The target is human RNA-binding protein 12 (RBM12), represented here by a short segment. The site of interest is a surface made of beta strands and neighbouring loops.

Target sequence: FCVYLKGLPFEAENKHVIDFFKKLDIVEDSIYIAYGPNGKATGEGFVEFRNEADYKAALCRHKQYMGNRFIQVHPITK

The binder is an antibody Fv with heavy (VH) and light (VL) variable domains, and it starts as: VH: QVQLVQSGAEVKKPGASVKVSCKASGYTFTSYYMNWVRQAPRQGLEWMGMINPSEGDTRLNQKFKDRVTMTRDTSTSTVYMELSSLRSEDTAVYYCARSYWDTGSYYFDYWGQGTLVTVSS VL: DIVMTQTPLSLSVTPGQPASISCRSSQSLLYYDGETYFYWYLHKPGQPPQLLIYEVSNRFSGVPDRFSGSGSGTDFTLKISRVEAEDVGVYYCMQSIELPYTFGGGTKVEIK

Structure prediction before any mutation:
């Protein structure tokens, strides 16, 4: 039960992903934030949920704010 | 059919507080952010913040965060903006405006009629 | 905060003539999804502001086709092909790519 994240702020950290999905049962060790060769976040990320109900709730947070920017939450096939 | 109806004009003294209401109808209240935008006389528009009516969490313009509180009542489909420690420069028309978070654009499609708040110096 | 700079501050236009308003942002308004979060509003006397153009160039419902928006990145333009009396008011650009949302300083359009 995994989602793909786009639009993450430059300064995004695991704690910001955890807070964005608060009240949902995330697999904290699954949080991945992509970094480019310059050490800055690319805006992409990934996180897994422990159950289908929280996964569906996570998809409903699409276009809600992390810090000063909204982020996109997309389903992952496979 | 979408309607945002605000409370009436207020006259306040410096140091007081004002609470403006915005009652929504004609749509699913919890599916849209509610924003507050003000305009002082002969000035431009200034975004003050927004509230997610579903969860009640807010995003406030840092300029106002110590003085503004935004709340909502889902049973009446009403949002509130309270501005404290009023100053004469807070004299303005205050608008509520909804924005949609679900479709990819954050713009204000419907606005309340505005509430004039006058702070006498 | 993203600064939105509008020019000119005011226009006095003969009815039926074109008008052009510019807005420049201090940062790119292009988001990761390929969309540009830039908007035009019109504030007519005695009314609340109304949305004219969303996402640079899309006319909102009920907006006449004499209004057109263009631009990219940091430079944006609103054009009115033939100004009419009902177009009088103050025009504002706005960005919503980043909080706080910010407006330009406004451009007042009058009929002469």
């Amino acid at each position: 039960f995994c989602v793909y994240l786009k639009g993450l702020p430059f300064e995004a950290e695991n704690k910001h992903v955890i807070d964005f999905f608060k009240k949902l049962d995330i697999v904290e060790d699954s949080i991945y934030i992509a970094y480019g060769p310059n050490g800055k976040a690319t805006g992409e990320g990934f996180v897994e949920f422990r159950n289908e109900a929280d996964y569906k709730a996570a998809l409903c947070r699409h276009k809600q704010y992390m810090g000063n920017r909204f982020i996109q939450v997309h389903p992952i096939t496979k | 059919q979408v309607q945002l109806v605000q409370s009436g004009a207020e006259v306040k003294k410096p140091g007081a507080s004002v609470k403006v209401s915005c009652k929504a109808s004609g749509y699913t209240f919890t599916s849209y952010y509610m924003n507050w935008v003000r305009q002082a006389p002969r000035q431009g528009l200034e975004w003050m913040g927004m509230i997610n009516p579903s969860e009640g969490d807010t995003r406030l313009n840092q300029k106002f965060k110590d003085r503004v509180t935004m709340t909502r009542d889902t049973s009446t489909s009403t949002v509130y903006m309270e501005l404290s420690s009023l100053r004469s420069e807070d004299t303005a028309v205050y608008y509520c405006a909804r924005s949609y978070w679900d479709t990819g654009s954050y713009y204000f499609d419907y606005w309340g009629q505005g509430t004039l708040v006058t702070v006498s110096s | 905060d993203i600064v939105m700079t509008q020019t000119p501050l005011s226009l006095s236009v003969t009815p039926g003539q074109p008008a052009s308003i510019s807005c420049r942002s201090s940062q790119s308004l292009l988001y990761y999804d390929g969309e540009t979060y830039f908007y035009w509003y019109l504030h007519k006397p005695g009314q609340p502001p109304q949305l004219l153009i969303y996402e640079v160039s899309n006319r909102f419902s009920g907006v006449p086709d004499r209004f057109s928006g263009s631009g990219s990145g940091t430079d944006f333009t609103l054009k009115i092909s033939r100004v009419e009396a009902e177009d009088v008011g103050v025009y504002y650009c706005m960005q919503s790519i980043e909080l706080p949302y910010t407006f330009g300083g406004g451009t007042k359009v009058e009929i002469k």

Numbering is sequential along each chain, and binder residues are labelled VH or VL. Nothing here has been tested experimentally; structures and outcomes alike are model predictions. Each candidate is built from and compared with the baseline, the best design so far. The first baseline is the starting design, which has no reliable placement on the target.

Q: What do VH D102G, VH T103S and VL Y32T do to the predicted interaction?

A: Nothing notable, so the baseline stays. The mutations remove a charge and a methyl group from CDR-H3 and an aromatic ring from CDR-L1. Neither design docks convincingly, so there are no contacts to interpret.

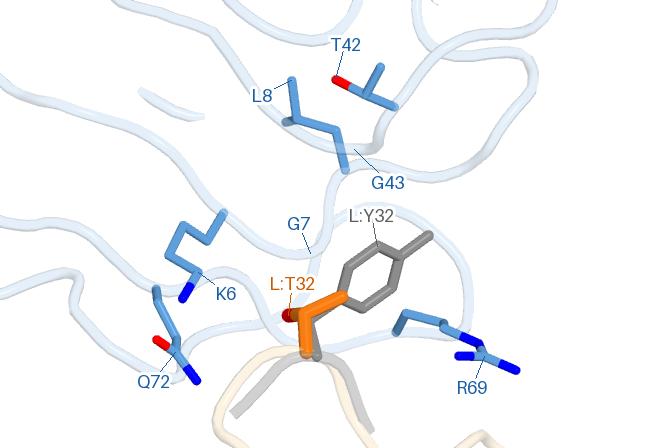
VL Y32T is shown near target K6, G7 and Q72, with the old side chain gray, the new one orange and target residues blue. These views use one predicted model apiece and draw its polar contacts as dashes; the text goes by what most predictions agree on, which may be fewer bonds.

Q: Do VL L30V, VL Y32T and VL E35N make this a weaker binder?

A: Yes, it is predicted to be slightly weaker, and the candidate is dropped. CDR-L1 gets smaller side chains and loses a negative charge, but the binding geometry remains too uncertain to show why that costs anything.

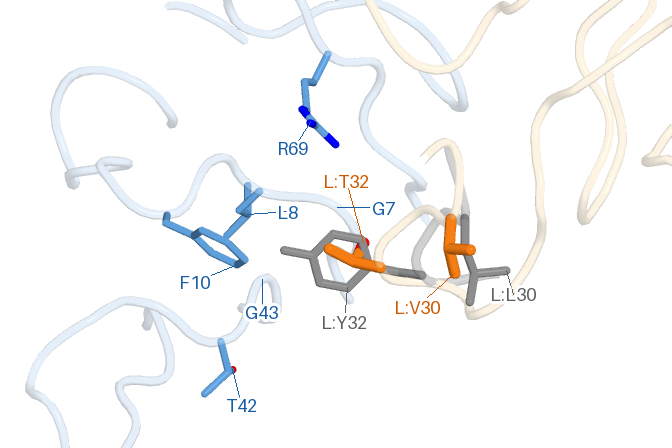
VL Y32T and VL L30V are shown with target G7, F10, G43 and R69.

Q: Is the combination of VH R59H, VL D33S, VL E98W and VL Y101W an upgrade over the baseline?

A: No, it is a predicted downgrade and is discarded. It removes charges from CDR-H2, CDR-L1 and CDR-L3 and puts bulky tryptophans into CDR-L3. With no trustworthy complex, the cause stays open.

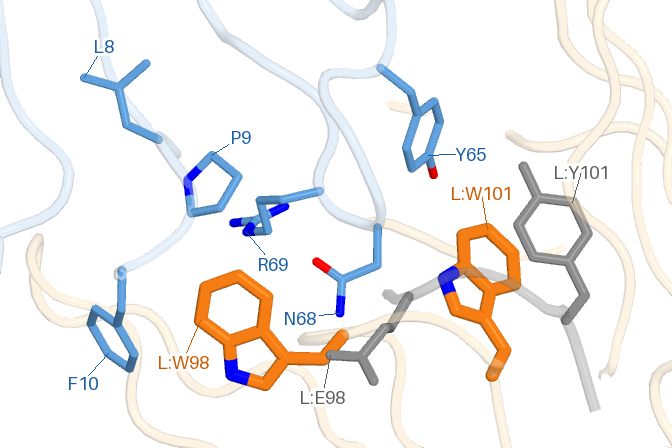
VL E98W and VL Y101W are shown with target F10, Y65, N68 and R69.

Q: Any binding penalty from VH R59V, VH Y106W, VL Y32L and VL I97Y?

A: Yes, a predicted penalty, so the starting design remains the baseline. Again the placement is unresolved. This candidate and the previous one both replace VH R59, which hints that the arginine is useful, but neither isolates it.

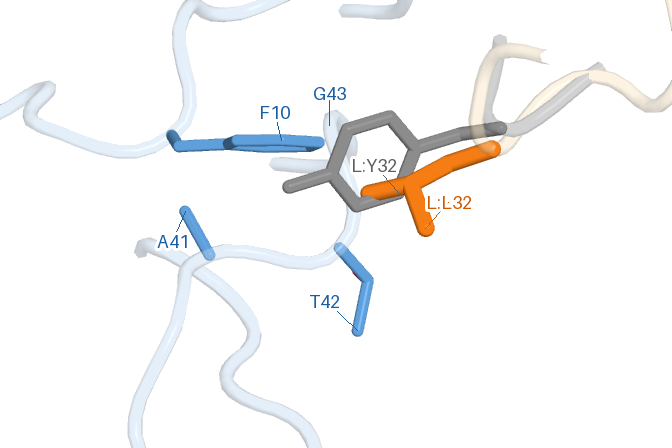
VL Y32L is shown near target F10, T42 and G43, with the old binder laid onto the new pose.

Q: Is the binder worse than the baseline after VH N52Q, VH D57Y, VL Q27E and VL Y32T?

A: No, it is predicted to bind slightly better, and it becomes the baseline. A credible complex now emerges. In CDR-H2, the longer amide of VH Q52 hydrogen-bonds to target Q64, while VH Y57 rests against that glutamine and hydrogen-bonds to the backbone of target Y65. In CDR-L1, VL T32 sits against target G43, and VL E27 just grazes target R69. Any of these mutations could contribute, although VL Y32T brings no gain in its earlier combinations.

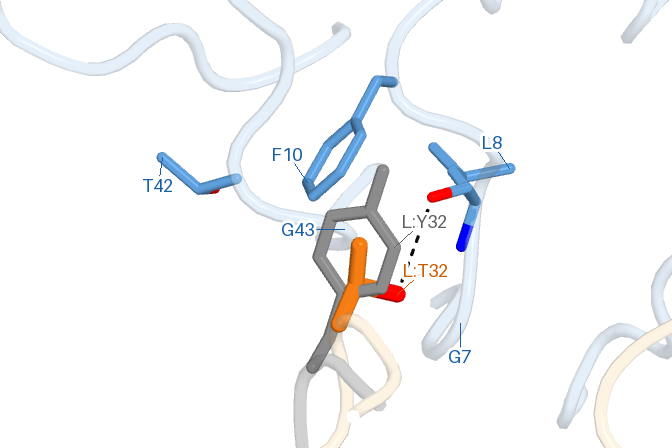
VL Y32T is shown near target G7, T42 and G43, with the old binder superimposed on the new pose.

Q: What do VH Y57E and VH Y100G do to the interaction?

A: They greatly tighten it in the model, and both are carried forward. VH E57 exchanges the tyrosine's contacts at target Q64 and Y65 for a salt bridge with the positively charged target K22. VH position 100, in CDR-H3, has no lasting target contact before or after.

The binder also shifts on the target. VH W101 now lies against target Q64, VL Y31 meets target Q72, and VL E27 forms a salt bridge with target R69. Hydrogen bonds disappear from VH Y33 to the target K63 backbone, and from VH Q52 and VH E55 to target Q64. The new charge pairing and a more flexible CDR-H3 may both help, but this candidate cannot separate them.

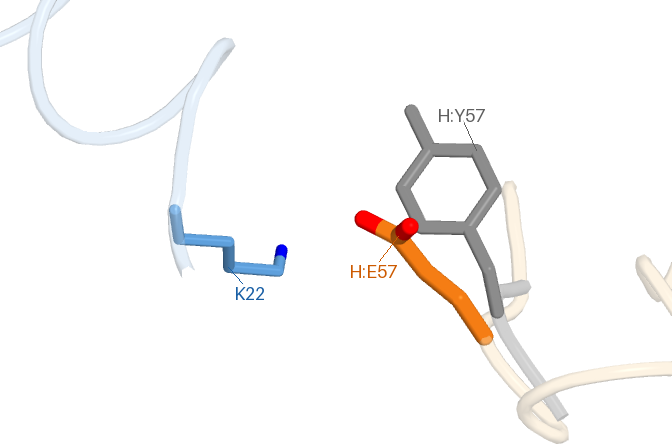
VH Y57E is shown with target K22, with the old binder laid onto the new pose.

Q: Do VH S54D and VH S105Y make this a weaker binder?

A: Yes, it is computed to be weaker, so neither is kept. Neither position engages the target consistently, whether as serine or as its larger replacement. Elsewhere, VH W101 loses its packing against target Q64, which suggests an indirect disturbance of CDR-H3.

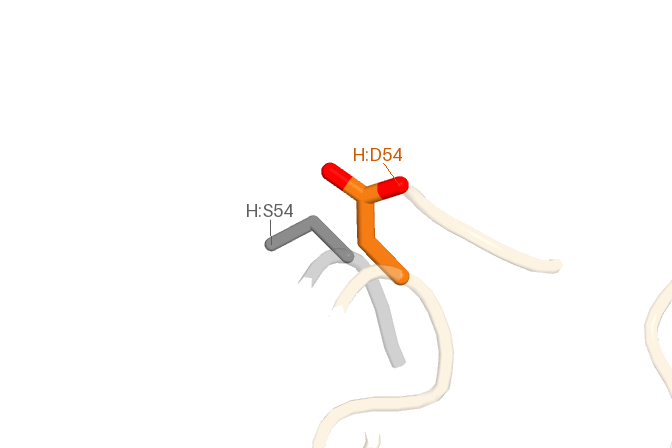
VH S54D is shown, with no target residue close enough to draw.

Q: Is VH G100T an upgrade over the baseline?

A: No, it is a large predicted downgrade, and the glycine stays. Neither residue holds a contact with the target, yet VH W101 again stops packing against target Q64, while VL E98 gains contact with target N68. Because the mutation stands alone, the loss belongs to it. Perhaps threonine, which branches next to the backbone, disfavors the loop shape that positions VH W101.

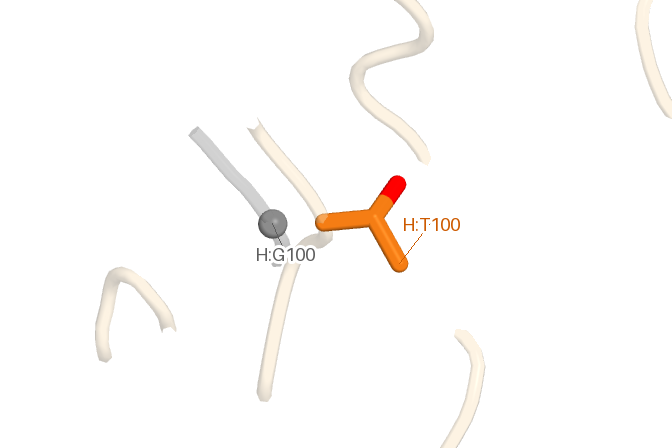
VH G100T is shown, with no target residue near enough to appear.

Q: Any binding penalty from VH Y33W and VH G100Y?

A: Yes, a large one is predicted, and the candidate is dropped. In the baseline, VH Y33 of CDR-H1 only brushes target Q64 and Y65. With a larger ring there and tyrosine restored at VH position 100, the binder can no longer be placed reliably. Crowding or a changed loop shape is plausible, but either mutation could be responsible.

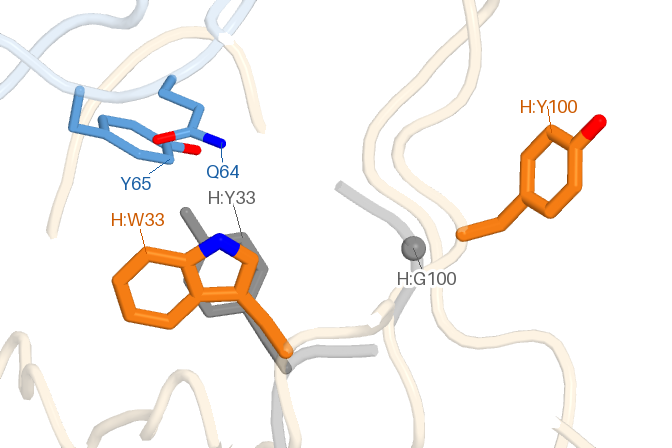
VH Y33W and VH G100Y are shown with target Q64 and Y65.

Q: Is the binder worse than the baseline after VH G56D, VH S105D, VL E55L, VL V56G and VL F60A?

A: No, it is expected to bind better, and it becomes the baseline. None of these positions, in CDR-H2, CDR-H3 and CDR-L2, steadily touches the target before or after. The visible change is at target K63, which loses its salt bridge with VL D33 and gains a hydrogen bond to the backbone of VH G104. The loops may be settling differently, though no single mutation can take the credit.

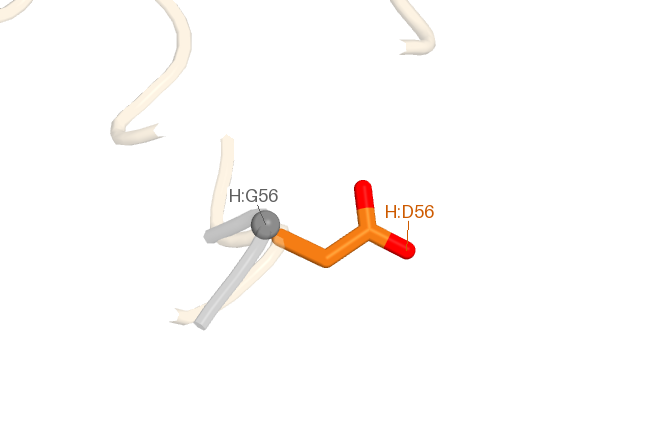
VH G56D is shown, with no target residue close enough to draw.

Q: What do VL T32S and VL Y101V do to the interaction?

A: They greatly loosen the modelled interaction and are discarded. VL S32 still has a hydroxyl and keeps the hydrogen bond to target Q72, but loses threonine's backbone hydrogen bond to target K6. In CDR-L3, VL V101 lacks the reach and hydroxyl that let tyrosine hydrogen-bond to target Y65.

Hydrogen bonding also vanishes from VH W101 to target Q64 and from VH G104 to target K63. Salt bridges gained from VH E55 to target K23 and from VL D33 to target K63 apparently do not compensate. Losing the tyrosine is the bigger chemical change, but its share of the cost is unknown.

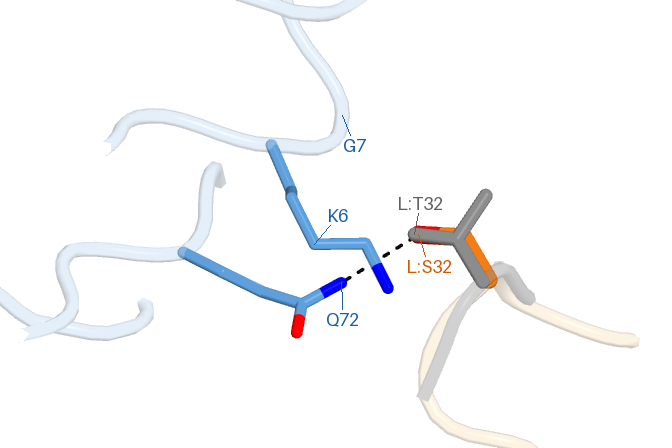
VL T32S is shown with target K6, G7 and Q72.

Q: Does VL I97L make this a weaker binder?

A: No, predicted binding is essentially unchanged, and the baseline stays. In CDR-L3, isoleucine only skims target N68, R69 and F70, whereas leucine packs against target R69. The position seems to accept either of these equally sized hydrophobic side chains.

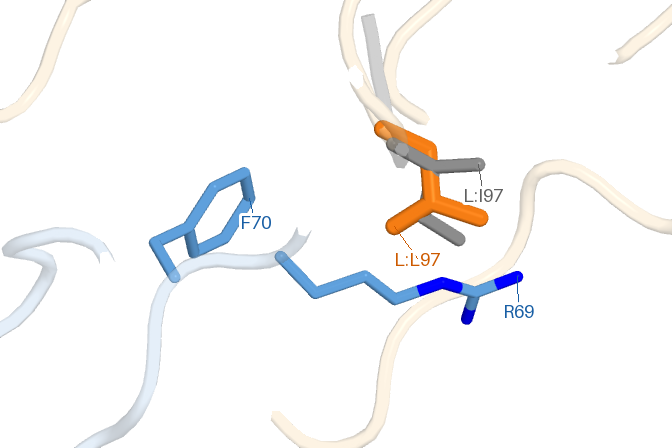
VL I97L is shown with target R69 and F70.

Q: Is VH D56G with VH G100R an upgrade over the baseline?

A: No, the prediction is a sideways move, and it is not adopted. Neither position has a persistent target contact in either design. VL D33 regains its salt bridge with target K63, while VH W101 loses a hydrogen bond to target Q64. Arginine is tolerated in this pairing, so size alone cannot explain the results at VH position 100; side-chain shape and flexibility may matter more.

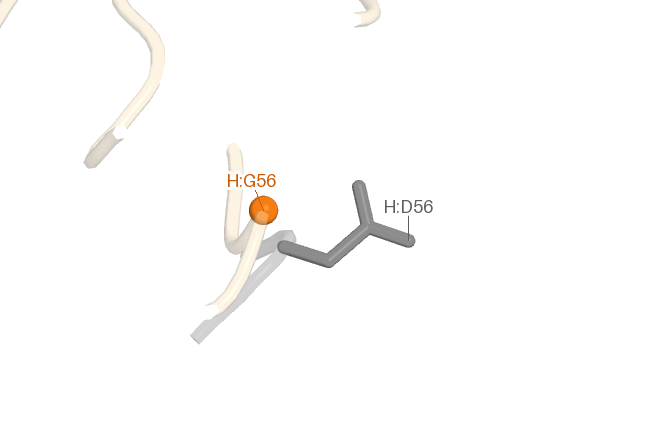
VH D56G is shown, with no target residue near enough to appear.

Q: Any binding penalty from VH D56G and VH W101Y?

A: None of note is predicted, and no bonus either, so the baseline stays. VH position 56 again makes no regular contact. VH Y101 keeps tryptophan's packing against target Q64 without its hydrogen bonds, suggesting that an aromatic surface matters more here than those bonds.

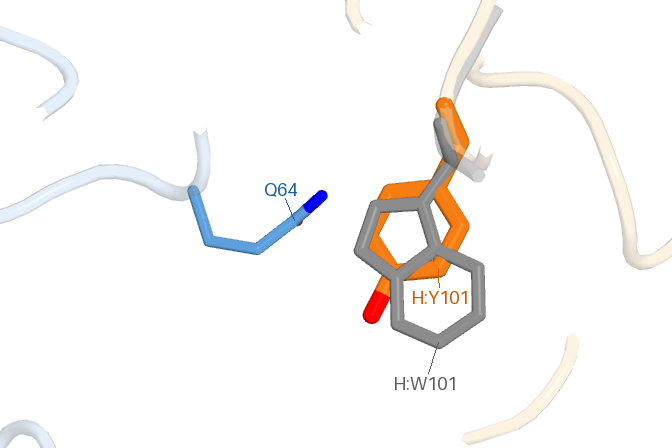
VH W101Y is shown with target Q64.

The best design overall is the tenth candidate, predicted to bind far better than the start and with a confidently modelled interface. Its VH carries N52Q, G56D, D57E, Y100G and S105D, and its VL carries Q27E, Y32T, E55L, V56G and F60A.

Final sequence: VH: QVQLVQSGAEVKKPGASVKVSCKASGYTFTSYYMNWVRQAPRQGLEWMGMIQPSEDETRLNQKFKDRVTMTRDTSTSTVYMELSSLRSEDTAVYYCARSGWDTGDYYFDYWGQGTLVTVSS VL: DIVMTQTPLSLSVTPGQPASISCRSSESLLYTDGETYFYWYLHKPGQPPQLLIYLGSNRASGVPDRFSGSGSGTDFTLKISRVEAEDVGVYYCMQSIELPYTFGGGTKVEIK

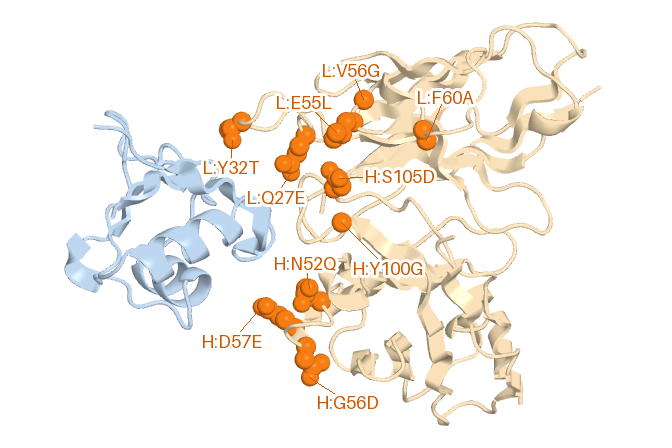
The whole final complex is shown with the target pale blue, the binder pale orange and side chains that differ from the start as orange spheres.

The predictions favor aromatic side chains over the target's strands. VH Y33 and VH Y106 surround target Y65, together with VH M50, VH R59 and VL L99, while VL Y101 hydrogen-bonds to it. VH Y106, VL Y31 and VL Y37 cover target F70, and tryptophan or tyrosine at VH position 101 lies against target Q64. Most of these roles are read from the modelled structure and are not isolated by mutation.

Around that core, the predictions favor acids facing the target's basic residues, with VH E57 at target K22 and VL E98 at target R69. They also favor hydrogen-bond partners: VL T32 for target K6 and Q72, and VL Y37 and the VH G104 backbone for target K63.

They argue against threonine at VH position 100, where glycine is the best-supported choice. They also disfavor VH Y33W with VH G100Y, VL T32S with VL Y101V, VH S54D with VH S105Y, and the combinations that replace VH R59. An added salt bridge does not guarantee a predicted gain, and loop residues that make no target contact deserve as much care as those that do.